The target is a 4Fe-4S ferredoxin-type domain-containing protein.

Target sequence: MAKVVIDELRCKGCALCTAACPHGLLQLRRTISRQGFFPVELSSDKQDRCTSCALCAQMCPDLAISVFRKKKSE

Starting antibody Fv, numbered sequentially along each chain: VH: EVQLVQSGAEVKKPGSSVKVSCKASGYTIRYYKYSWVRQAPGQGLEWMGVILPLFGFINYAQKFQGRVTITADESTSTAYMELSSLRSEDTAVYYCARGQLGAGVTLAYWGQGTLVTVSS VL: NFMLTQPHSVSESPGKTVTISCTRSSGSIDSYNVQWYQQRPGSAPTTVIYEGSERPSGVPDRFSGSIDSSSNSASLTISGLKTEDEADYYCQSPGDEPWTYVFGGGTKLTVL

The predicted pose of the binder on its target:
Amino acid sequence: MAKVVIDELRCKGCALCTAACPHGLLQLRRTISRQGFFPVELSSDKQDRCTSCALCAQMCPDLAISVFRKKKSE
Amino acid sequence: EVQLVQSGAEVKKPGSSVKVSCKASGYTIRYYKYSWVRQAPGQGLEWMGVILPLFGFINYAQKFQGRVTITADESTSTAYMELSSLRSEDTAVYYCARGQLGAGVTLAYWGQGTLVTVSS
Amino acid sequence: NFMLTQPHSVSESPGKTVTISCTRSSGSIDSYNVQWYQQRPGSAPTTVIYEGSERPSGVPDRFSGSIDSSSNSASLTISGLKTEDEADYYCQSPGDEPWTYVFGGGTKLTVL
């Protein structure tokens, strides 16, 4: 299960969260969303480096980011 | 456009301190990471530290811990780097560099550099 | 705690192709975004590749970046070499610790 989930229907691509990540894990997606924006993404190969600090979610003005601690269940 | 203008060259004596400024034009510095990177004559790029004003996050490379202080003044849109206890090997060009939103680890914009010469 | 190792210098003739390597000393380079900077003499660095393989606007497509998991390295490839490509080239990635950055030692490219 991903530690960081971005809702592309809410994300307008302002990219403020990319500055807030201490490990620099977030980047803009290269493909346009159905809403006409380039949302942010955290690729699956980088999820294990996330420490679940939630600074990215705190920064998001569109409430597009949910942060989870890794758990045994879905 | 994004422009980073640094303070002018300085000549310093060993044991003194230098404070280099980096003024950002036309935007708030609050949301961007600013790194300081130096380059001794004929040498490579050496990362010194970073500030993110939004959360007050500051981090220094271990080599400079205890000698470097990085600050930002949002009211003047200016980042600063102060290096103390200067030695001759601190002679270098000092660059400020701003990150880019969307490419969170890229040093996308660089100031013109500030030459600091440490000599007796 | 790792190093990014680059060759000290490379040279090649105009019109040819050169590849500059950037090898990570420990831990996997995969999932670390690698940037490449060009620095001409007397000038500040400029970005030619970011996030492993992306080109900023205005950088010609003869510049390309790649990651090779088997050698644990990133590469900058410059095809169709021009004399204006003569510069120092640095790779850079985030460090393992939060809020840290690591530069490679730099490579001097000579175009003969």

Every structure and binding outcome described here comes from computational prediction, not from measurement.

## Candidate 1: VL Gly95 to Pro

With VL Gly95 to Pro in CDR-L3, the binder is predicted to associate with the target less readily than the starting design. Proline restricts a backbone that glycine leaves flexible, but neither design can be placed reliably on the target, so contacts cannot explain the result.

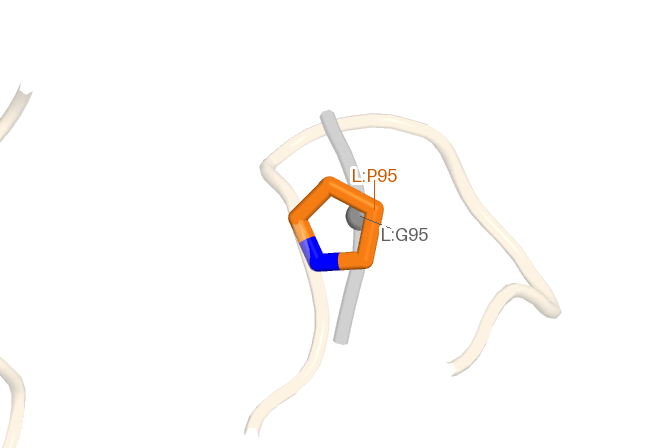
VL Gly95 to Pro, with the old side chain gray and the new one orange; target residues, blue in the close-ups, are too distant to appear here. The close-ups each come from a single predicted structure, whose polar contacts are dashed; the text counts only contacts that most of the models share.

## Candidate 2: VH Val105 to Leu

The complex bearing VH Val105 to Leu in CDR-H3 is predicted to be looser than that of the starting design. Leucine keeps the position hydrophobic and lengthens its reach, but the binding geometry is too uncertain to show what it meets.

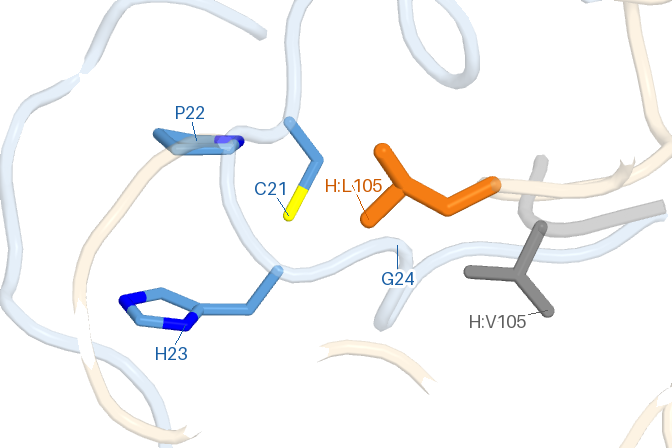
VH Val105 to Leu, with target Cys21, Pro22, His23 and Gly24.

## Candidate 3: VL Trp99 to Tyr

VL Trp99 to Tyr, in CDR-L3, is computed to reduce affinity relative to the starting design. Tyrosine offers a smaller aromatic surface and adds a hydroxyl. Without a dependable model of either complex, the cause remains open.

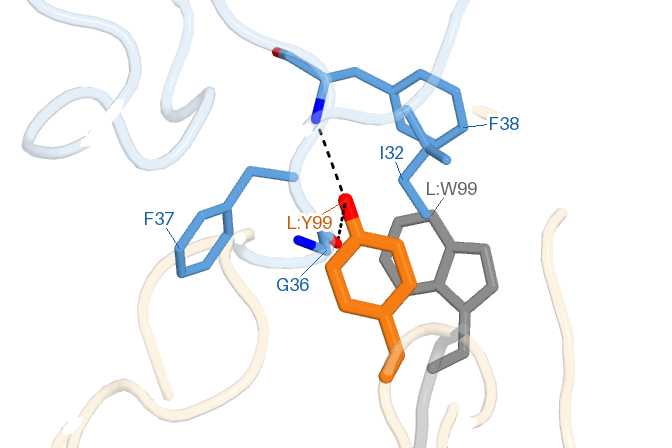
VL Trp99 to Tyr, with the old binder laid onto the new pose near target Ile32, Gly36, Phe37 and Phe38.

## Candidate 4: VL Glu54 to Lys and VL Trp99 to Tyr

Combining VL Glu54 to Lys in CDR-L2 with VL Trp99 to Tyr gives a predicted loss in binding, leaving the starting design as the best so far. The lysine reverses a charge, but there are no trustworthy contacts to interpret. Since the tyrosine is already unfavorable alone, the lysine's share is unknown.

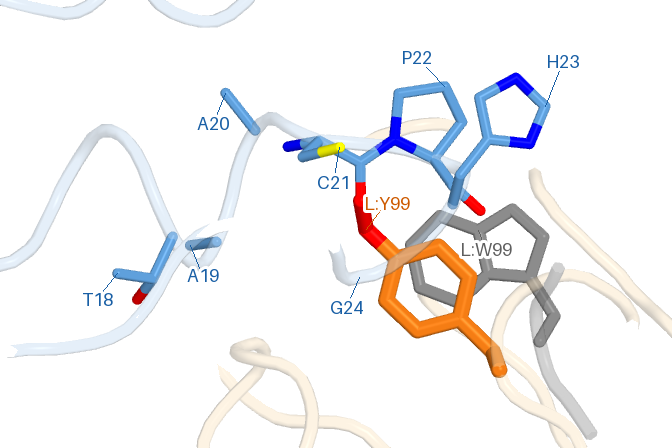
VL Trp99 to Tyr, with the old binder laid onto the new pose beside target Thr18 through Gly24.

## Candidate 5: VL Gly52 to Asn

With VL Gly52 to Asn in CDR-L2, the binder is expected to associate more readily than the starting design. The complex is now defined well enough to read its contacts, yet Asn52 itself has no consistent contact with the target. The benefit may be indirect, perhaps through a less flexible loop. This replacement is carried forward.

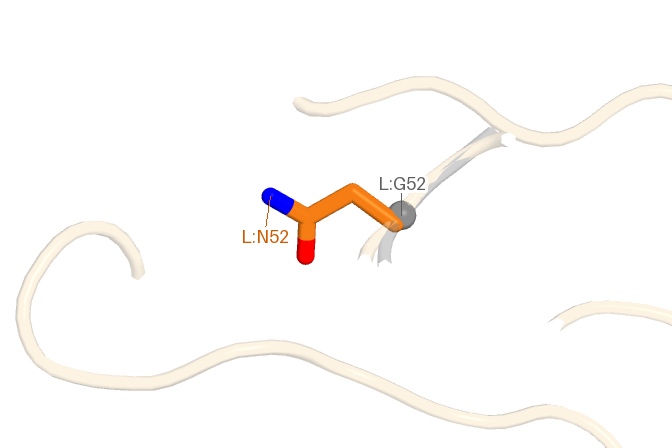
VL Gly52 to Asn, with no target residue near enough to be drawn.

## Candidate 6: VH Gly102 to Asn

The complex bearing VH Gly102 to Asn in CDR-H3 is predicted to be far looser than with the best design so far. The glycine's backbone hydrogen-bonds to target Thr18 and to the backbone of target Leu28. With asparagine, the binder no longer has a reliable placement. Its polar amide may fit poorly here or disturb the loop shape behind those bonds.

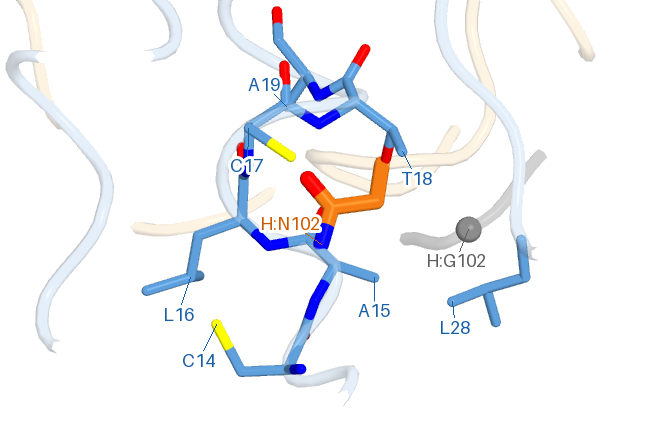
VH Gly102 to Asn, with the variant laid onto the earlier design's pose near target Cys14 through Ala19 and Leu28.

## Candidate 7: VH Tyr31 to Phe and VH Gly102 to Leu

Together, VH Tyr31 to Phe in CDR-H1 and VH Gly102 to Leu sharply reduce predicted affinity. In the best design so far, Tyr31 rests against target Leu16 while Gly102 supplies its backbone hydrogen bonds. The candidate removes a hydroxyl at one site and adds bulk at the other. Its position on the target is uncertain, and neither replacement can be singled out.

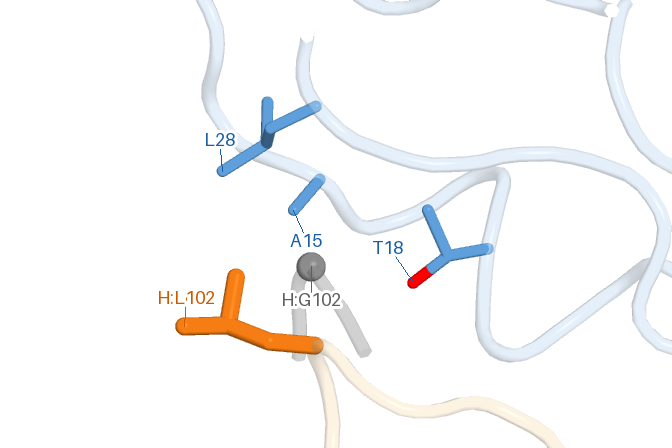
VH Gly102 to Leu, with target Ala15, Thr18 and Leu28.

## Candidate 8: VH Gly102 to Ser

For VH Gly102 to Ser, the computed result is a large loss in binding relative to the best design so far. The arrangement that held the glycine against target Thr18 and Leu28 gives way to an ill-defined complex. Serine is small, so bulk alone seems an insufficient explanation at this position.

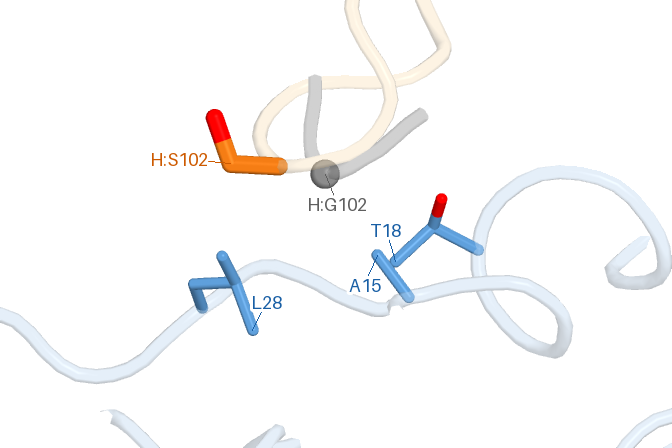
VH Gly102 to Ser, beside target Ala15, Thr18 and Leu28.

## Candidate 9: VH Val105 to Gln and VL Gly95 to Lys

With VH Val105 to Gln and VL Gly95 to Lys, the binder is predicted to associate much less readily than the best design so far. Beforehand, Val105 lies against target Gly24 and Gly95 just grazes target His23; afterward, no dependable contacts can be assigned. Longer polar or charged side chains may be hard to fit against this target loop, though the two effects cannot be separated.

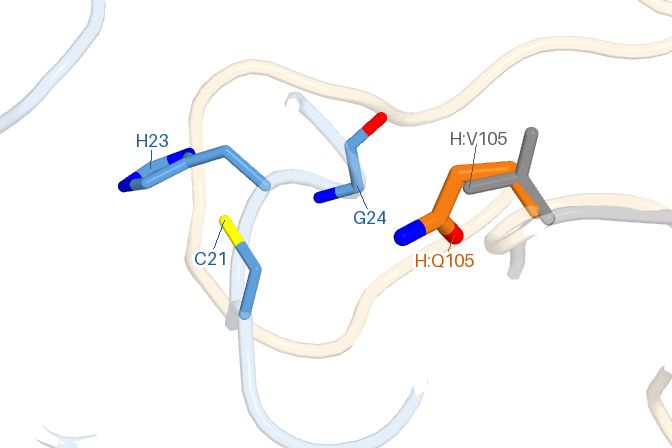
VH Val105 to Gln, with target Cys21, His23 and Gly24.

## Candidate 10: VH Gly102 to Gln

The complex bearing VH Gly102 to Gln is modelled as far looser than with the best design so far. Its geometry is again unresolved, so the backbone bonds to target Thr18 and Leu28 cannot be traced. Like asparagine and serine, glutamine may bring a polar group that is poorly matched to nearby target Ala15 and Leu28.

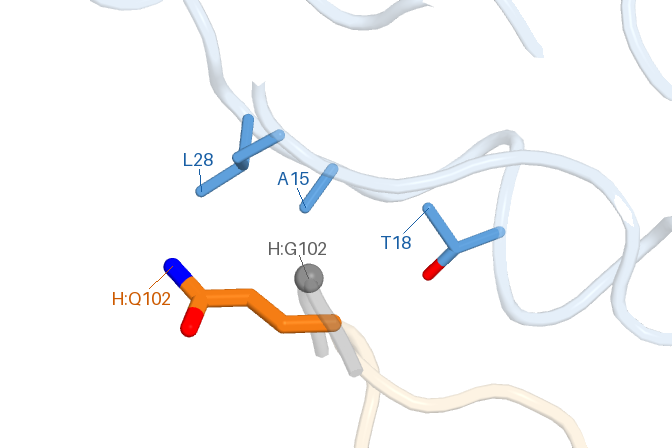
VH Gly102 to Gln, near target Ala15, Thr18 and Leu28.

## Candidate 11: VH Gly99 to Asn

VH Gly99 to Asn, in CDR-H3, enhances predicted affinity over the best design so far. The glycine has no lasting target contact, whereas the asparagine brushes target Ala19. Elsewhere, VL Tyr32 gains packing against target His23. VH Leu101 and Val105 lose their packing against target Leu16 and Gly24, respectively, and VH Gly102 loses its hydrogen bond to target Thr18.

So light a touch hardly explains the gain, which may reflect a broader adjustment of the loops. VH Asn99 is kept alongside VL Asn52.

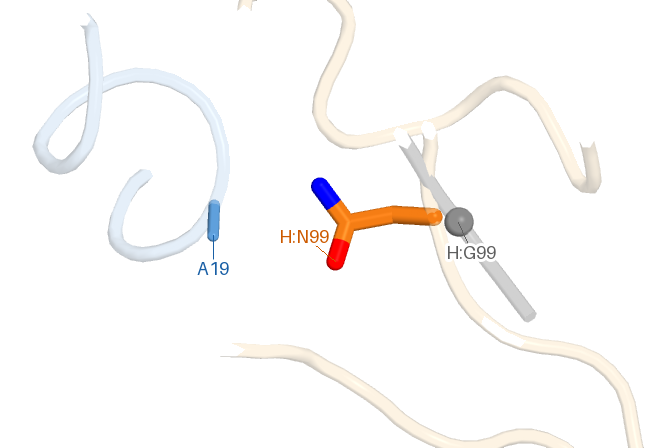
VH Gly99 to Asn, with target Ala19.

## Candidate 12: VL Asn33 to Asp

For VL Asn33 to Asp in CDR-L1, the prediction is a loss in binding relative to the best design so far. Asparagine hydrogen-bonds to target Gln27 and Lys46. Aspartate forms a salt bridge with Lys46 but gives up the bond to Gln27. Meanwhile, VH Gly102 regains its bond to target Thr18, and VH Val105 its packing against target Gly24.

An amide can both donate and accept hydrogen bonds, while a carboxylate only accepts and costs more to remove from water. That difference may outweigh the new charge pair, and Asn33 stays.

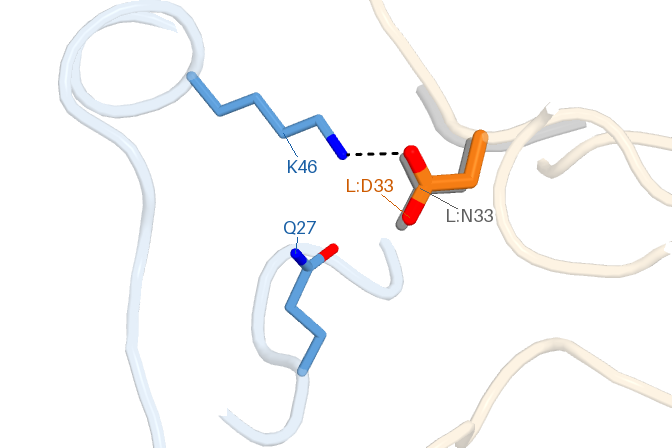
VL Asn33 to Asp, with target Gln27 and Lys46.

## Candidate 13: VH Phe55 to Tyr and VH Gly104 to Leu

With VH Phe55 to Tyr in CDR-H2 and VH Gly104 to Leu in CDR-H3, the binder is expected to associate far less readily than the best design so far. Phe55 sits against target Gln58 and Met59, and the Gly104 backbone hydrogen-bonds to target Thr18. The candidate cannot be positioned reliably. A buried hydroxyl, crowding by leucine, or both could be responsible.

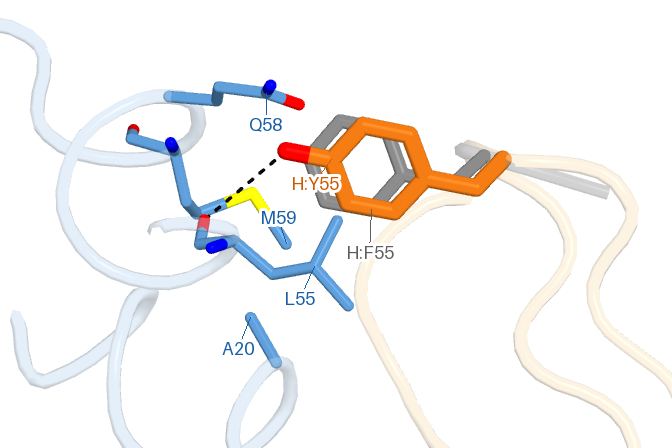
VH Phe55 to Tyr, with target Ala20, Leu55, Gln58 and Met59.

## Candidate 14: VH Gly102 to Phe and VL Asn33 to Thr

The complex bearing VH Gly102 to Phe and VL Asn33 to Thr is predicted to be much looser than with the best design so far. Gly102 lightly touches target Ala15, Thr18, Gln27 and Leu28, where a large ring may not fit. Threonine may also fall short of target Gln27 and Lys46, the partners of Asn33. With the new complex poorly defined, both explanations remain tentative.

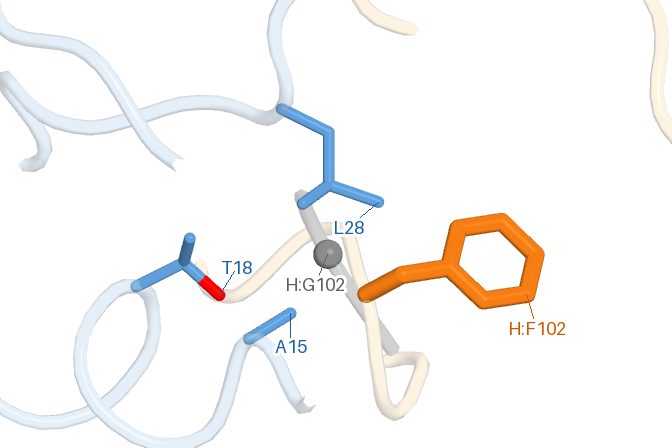
VH Gly102 to Phe, with target Ala15, Thr18 and Leu28.

## Candidate 15: VH Phe57 to Ile

VH Phe57 to Ile, in CDR-H2, is computed to enhance affinity over the best design so far. The phenylalanine presses against target Leu55. The isoleucine makes no persistent target contact, and VL Trp99 now packs against Leu55 instead. VH Leu101 also recovers its packing with target Leu16, while VH Tyr31 loses its own with target Met59. At target Arg49, a hydrogen bond from VL Ser31 replaces one from VL Tyr32 and a salt bridge from VL Asp96.

The smaller side chain may let neighboring loops settle more favorably, so giving up a direct contact need not be costly. Ile57 is carried forward.

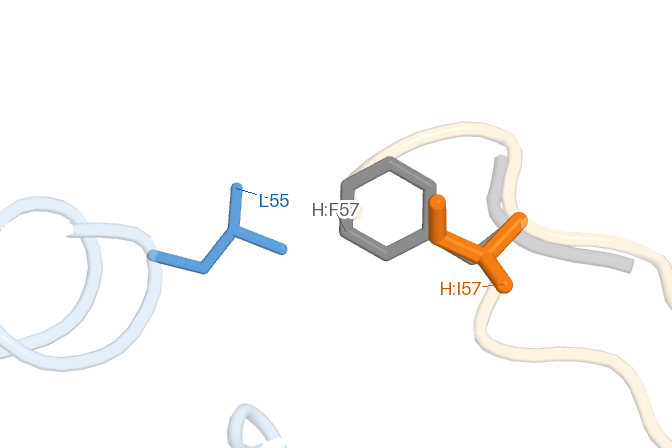
VH Phe57 to Ile, with target Leu55.

## Candidate 16: VH Leu54 to Val and VH Gly102 to Thr

Pairing VH Leu54 to Val in CDR-H2 with VH Gly102 to Thr yields a predicted gain in binding over the best design so far. Valine preserves leucine's contact with target Met59, and threonine packs against target Ala15 and Leu28, which glycine only skimmed. VH Val105 again rests on target Gly24. In exchange, VH Leu101 loses packing with target Ala15 and Leu16, and VH Ala103 loses a backbone hydrogen bond to target Thr18.

Threonine's compact branch carries a methyl group that serine lacks, and may fill this nonpolar spot without the reach of longer side chains. However, it arrives with Val54 and in a background unlike those of earlier replacements at 102, so it cannot take the credit alone. Both replacements are kept.

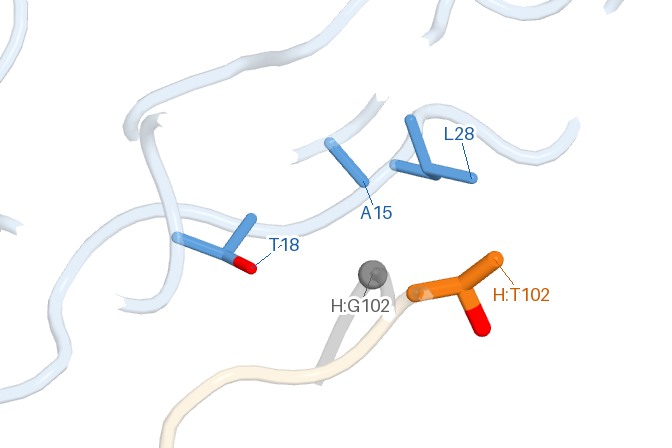
VH Gly102 to Thr, with target Ala15, Thr18 and Leu28.

## What this target wants from a binder

Candidate 16 is the best overall, with a confidently modelled interface and far better predicted binding than the start. It carries VL Gly52 to Asn together with VH Leu54 to Val, Phe57 to Ile, Gly99 to Asn and Gly102 to Thr.

Final sequence: VH: EVQLVQSGAEVKKPGSSVKVSCKASGYTIRYYKYSWVRQAPGQGLEWMGVILPVFGIINYAQKFQGRVTITADESTSTAYMELSSLRSEDTAVYYCARNQLTAGVTLAYWGQGTLVTVSS VL: NFMLTQPHSVSESPGKTVTISCTRSSGSIDSYNVQWYQQRPGSAPTTVIYENSERPSGVPDRFSGSIDSSSNSASLTISGLKTEDEADYYCQSPGDEPWTYVFGGGTKLTVL

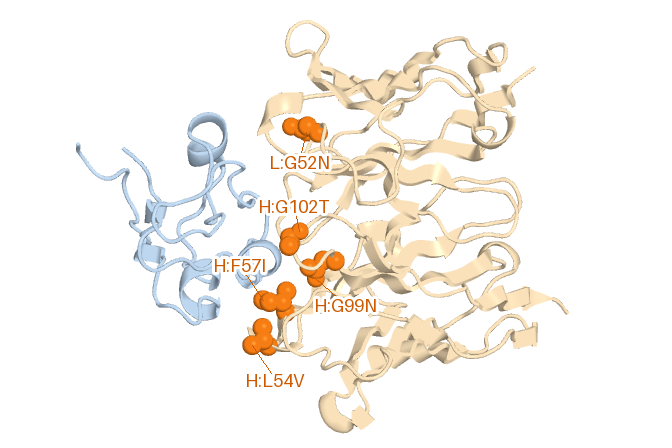
The whole final complex, with the target pale blue, the binder pale orange and the side chains that differ from the start as orange spheres.

The predictions favor hydrophobic and aromatic side chains against the target's helices. VH Leu52, Val54 and Phe55 gather around target Met59, with Phe55 also covering target Leu55 and Gln58. VH Tyr32 meets target Leu16, and VH Lys33 lies against target Ala19. In CDR-H3 they favor compact residues: VH Thr102 against target Ala15 and Leu28, VH Gly104 bonding through its backbone to target Thr18, and VH Val105 against target Gly24.

Along the target's loop, the preference is for rings and matched polar groups. VL Tyr32, Pro94 and Pro98 surround target His23, and VL Ser31 and Tyr32 also reach target Arg49. VL Trp99 spans target Ala20 through Pro22 and Leu55, with a backbone hydrogen bond to Pro22. The neutral amide of VL Asn33 suits target Gln27, while acidic VL Glu51 and Glu54 form salt bridges with target Arg30. VL Asn52, VH Asn99 and VH Ile57 are favored despite little or no direct contact.

In the backgrounds tested, the predictions disfavor Asn, Ser or Gln at VH 102, Leu at VH 105, Asp at VL 33, Pro at VL 95 and Tyr at VL 99. With less certainty, because they appear only in paired replacements, large side chains at VH 102 or 104, Gln at VH 105 and Lys at VL 54 or 95 are also best avoided.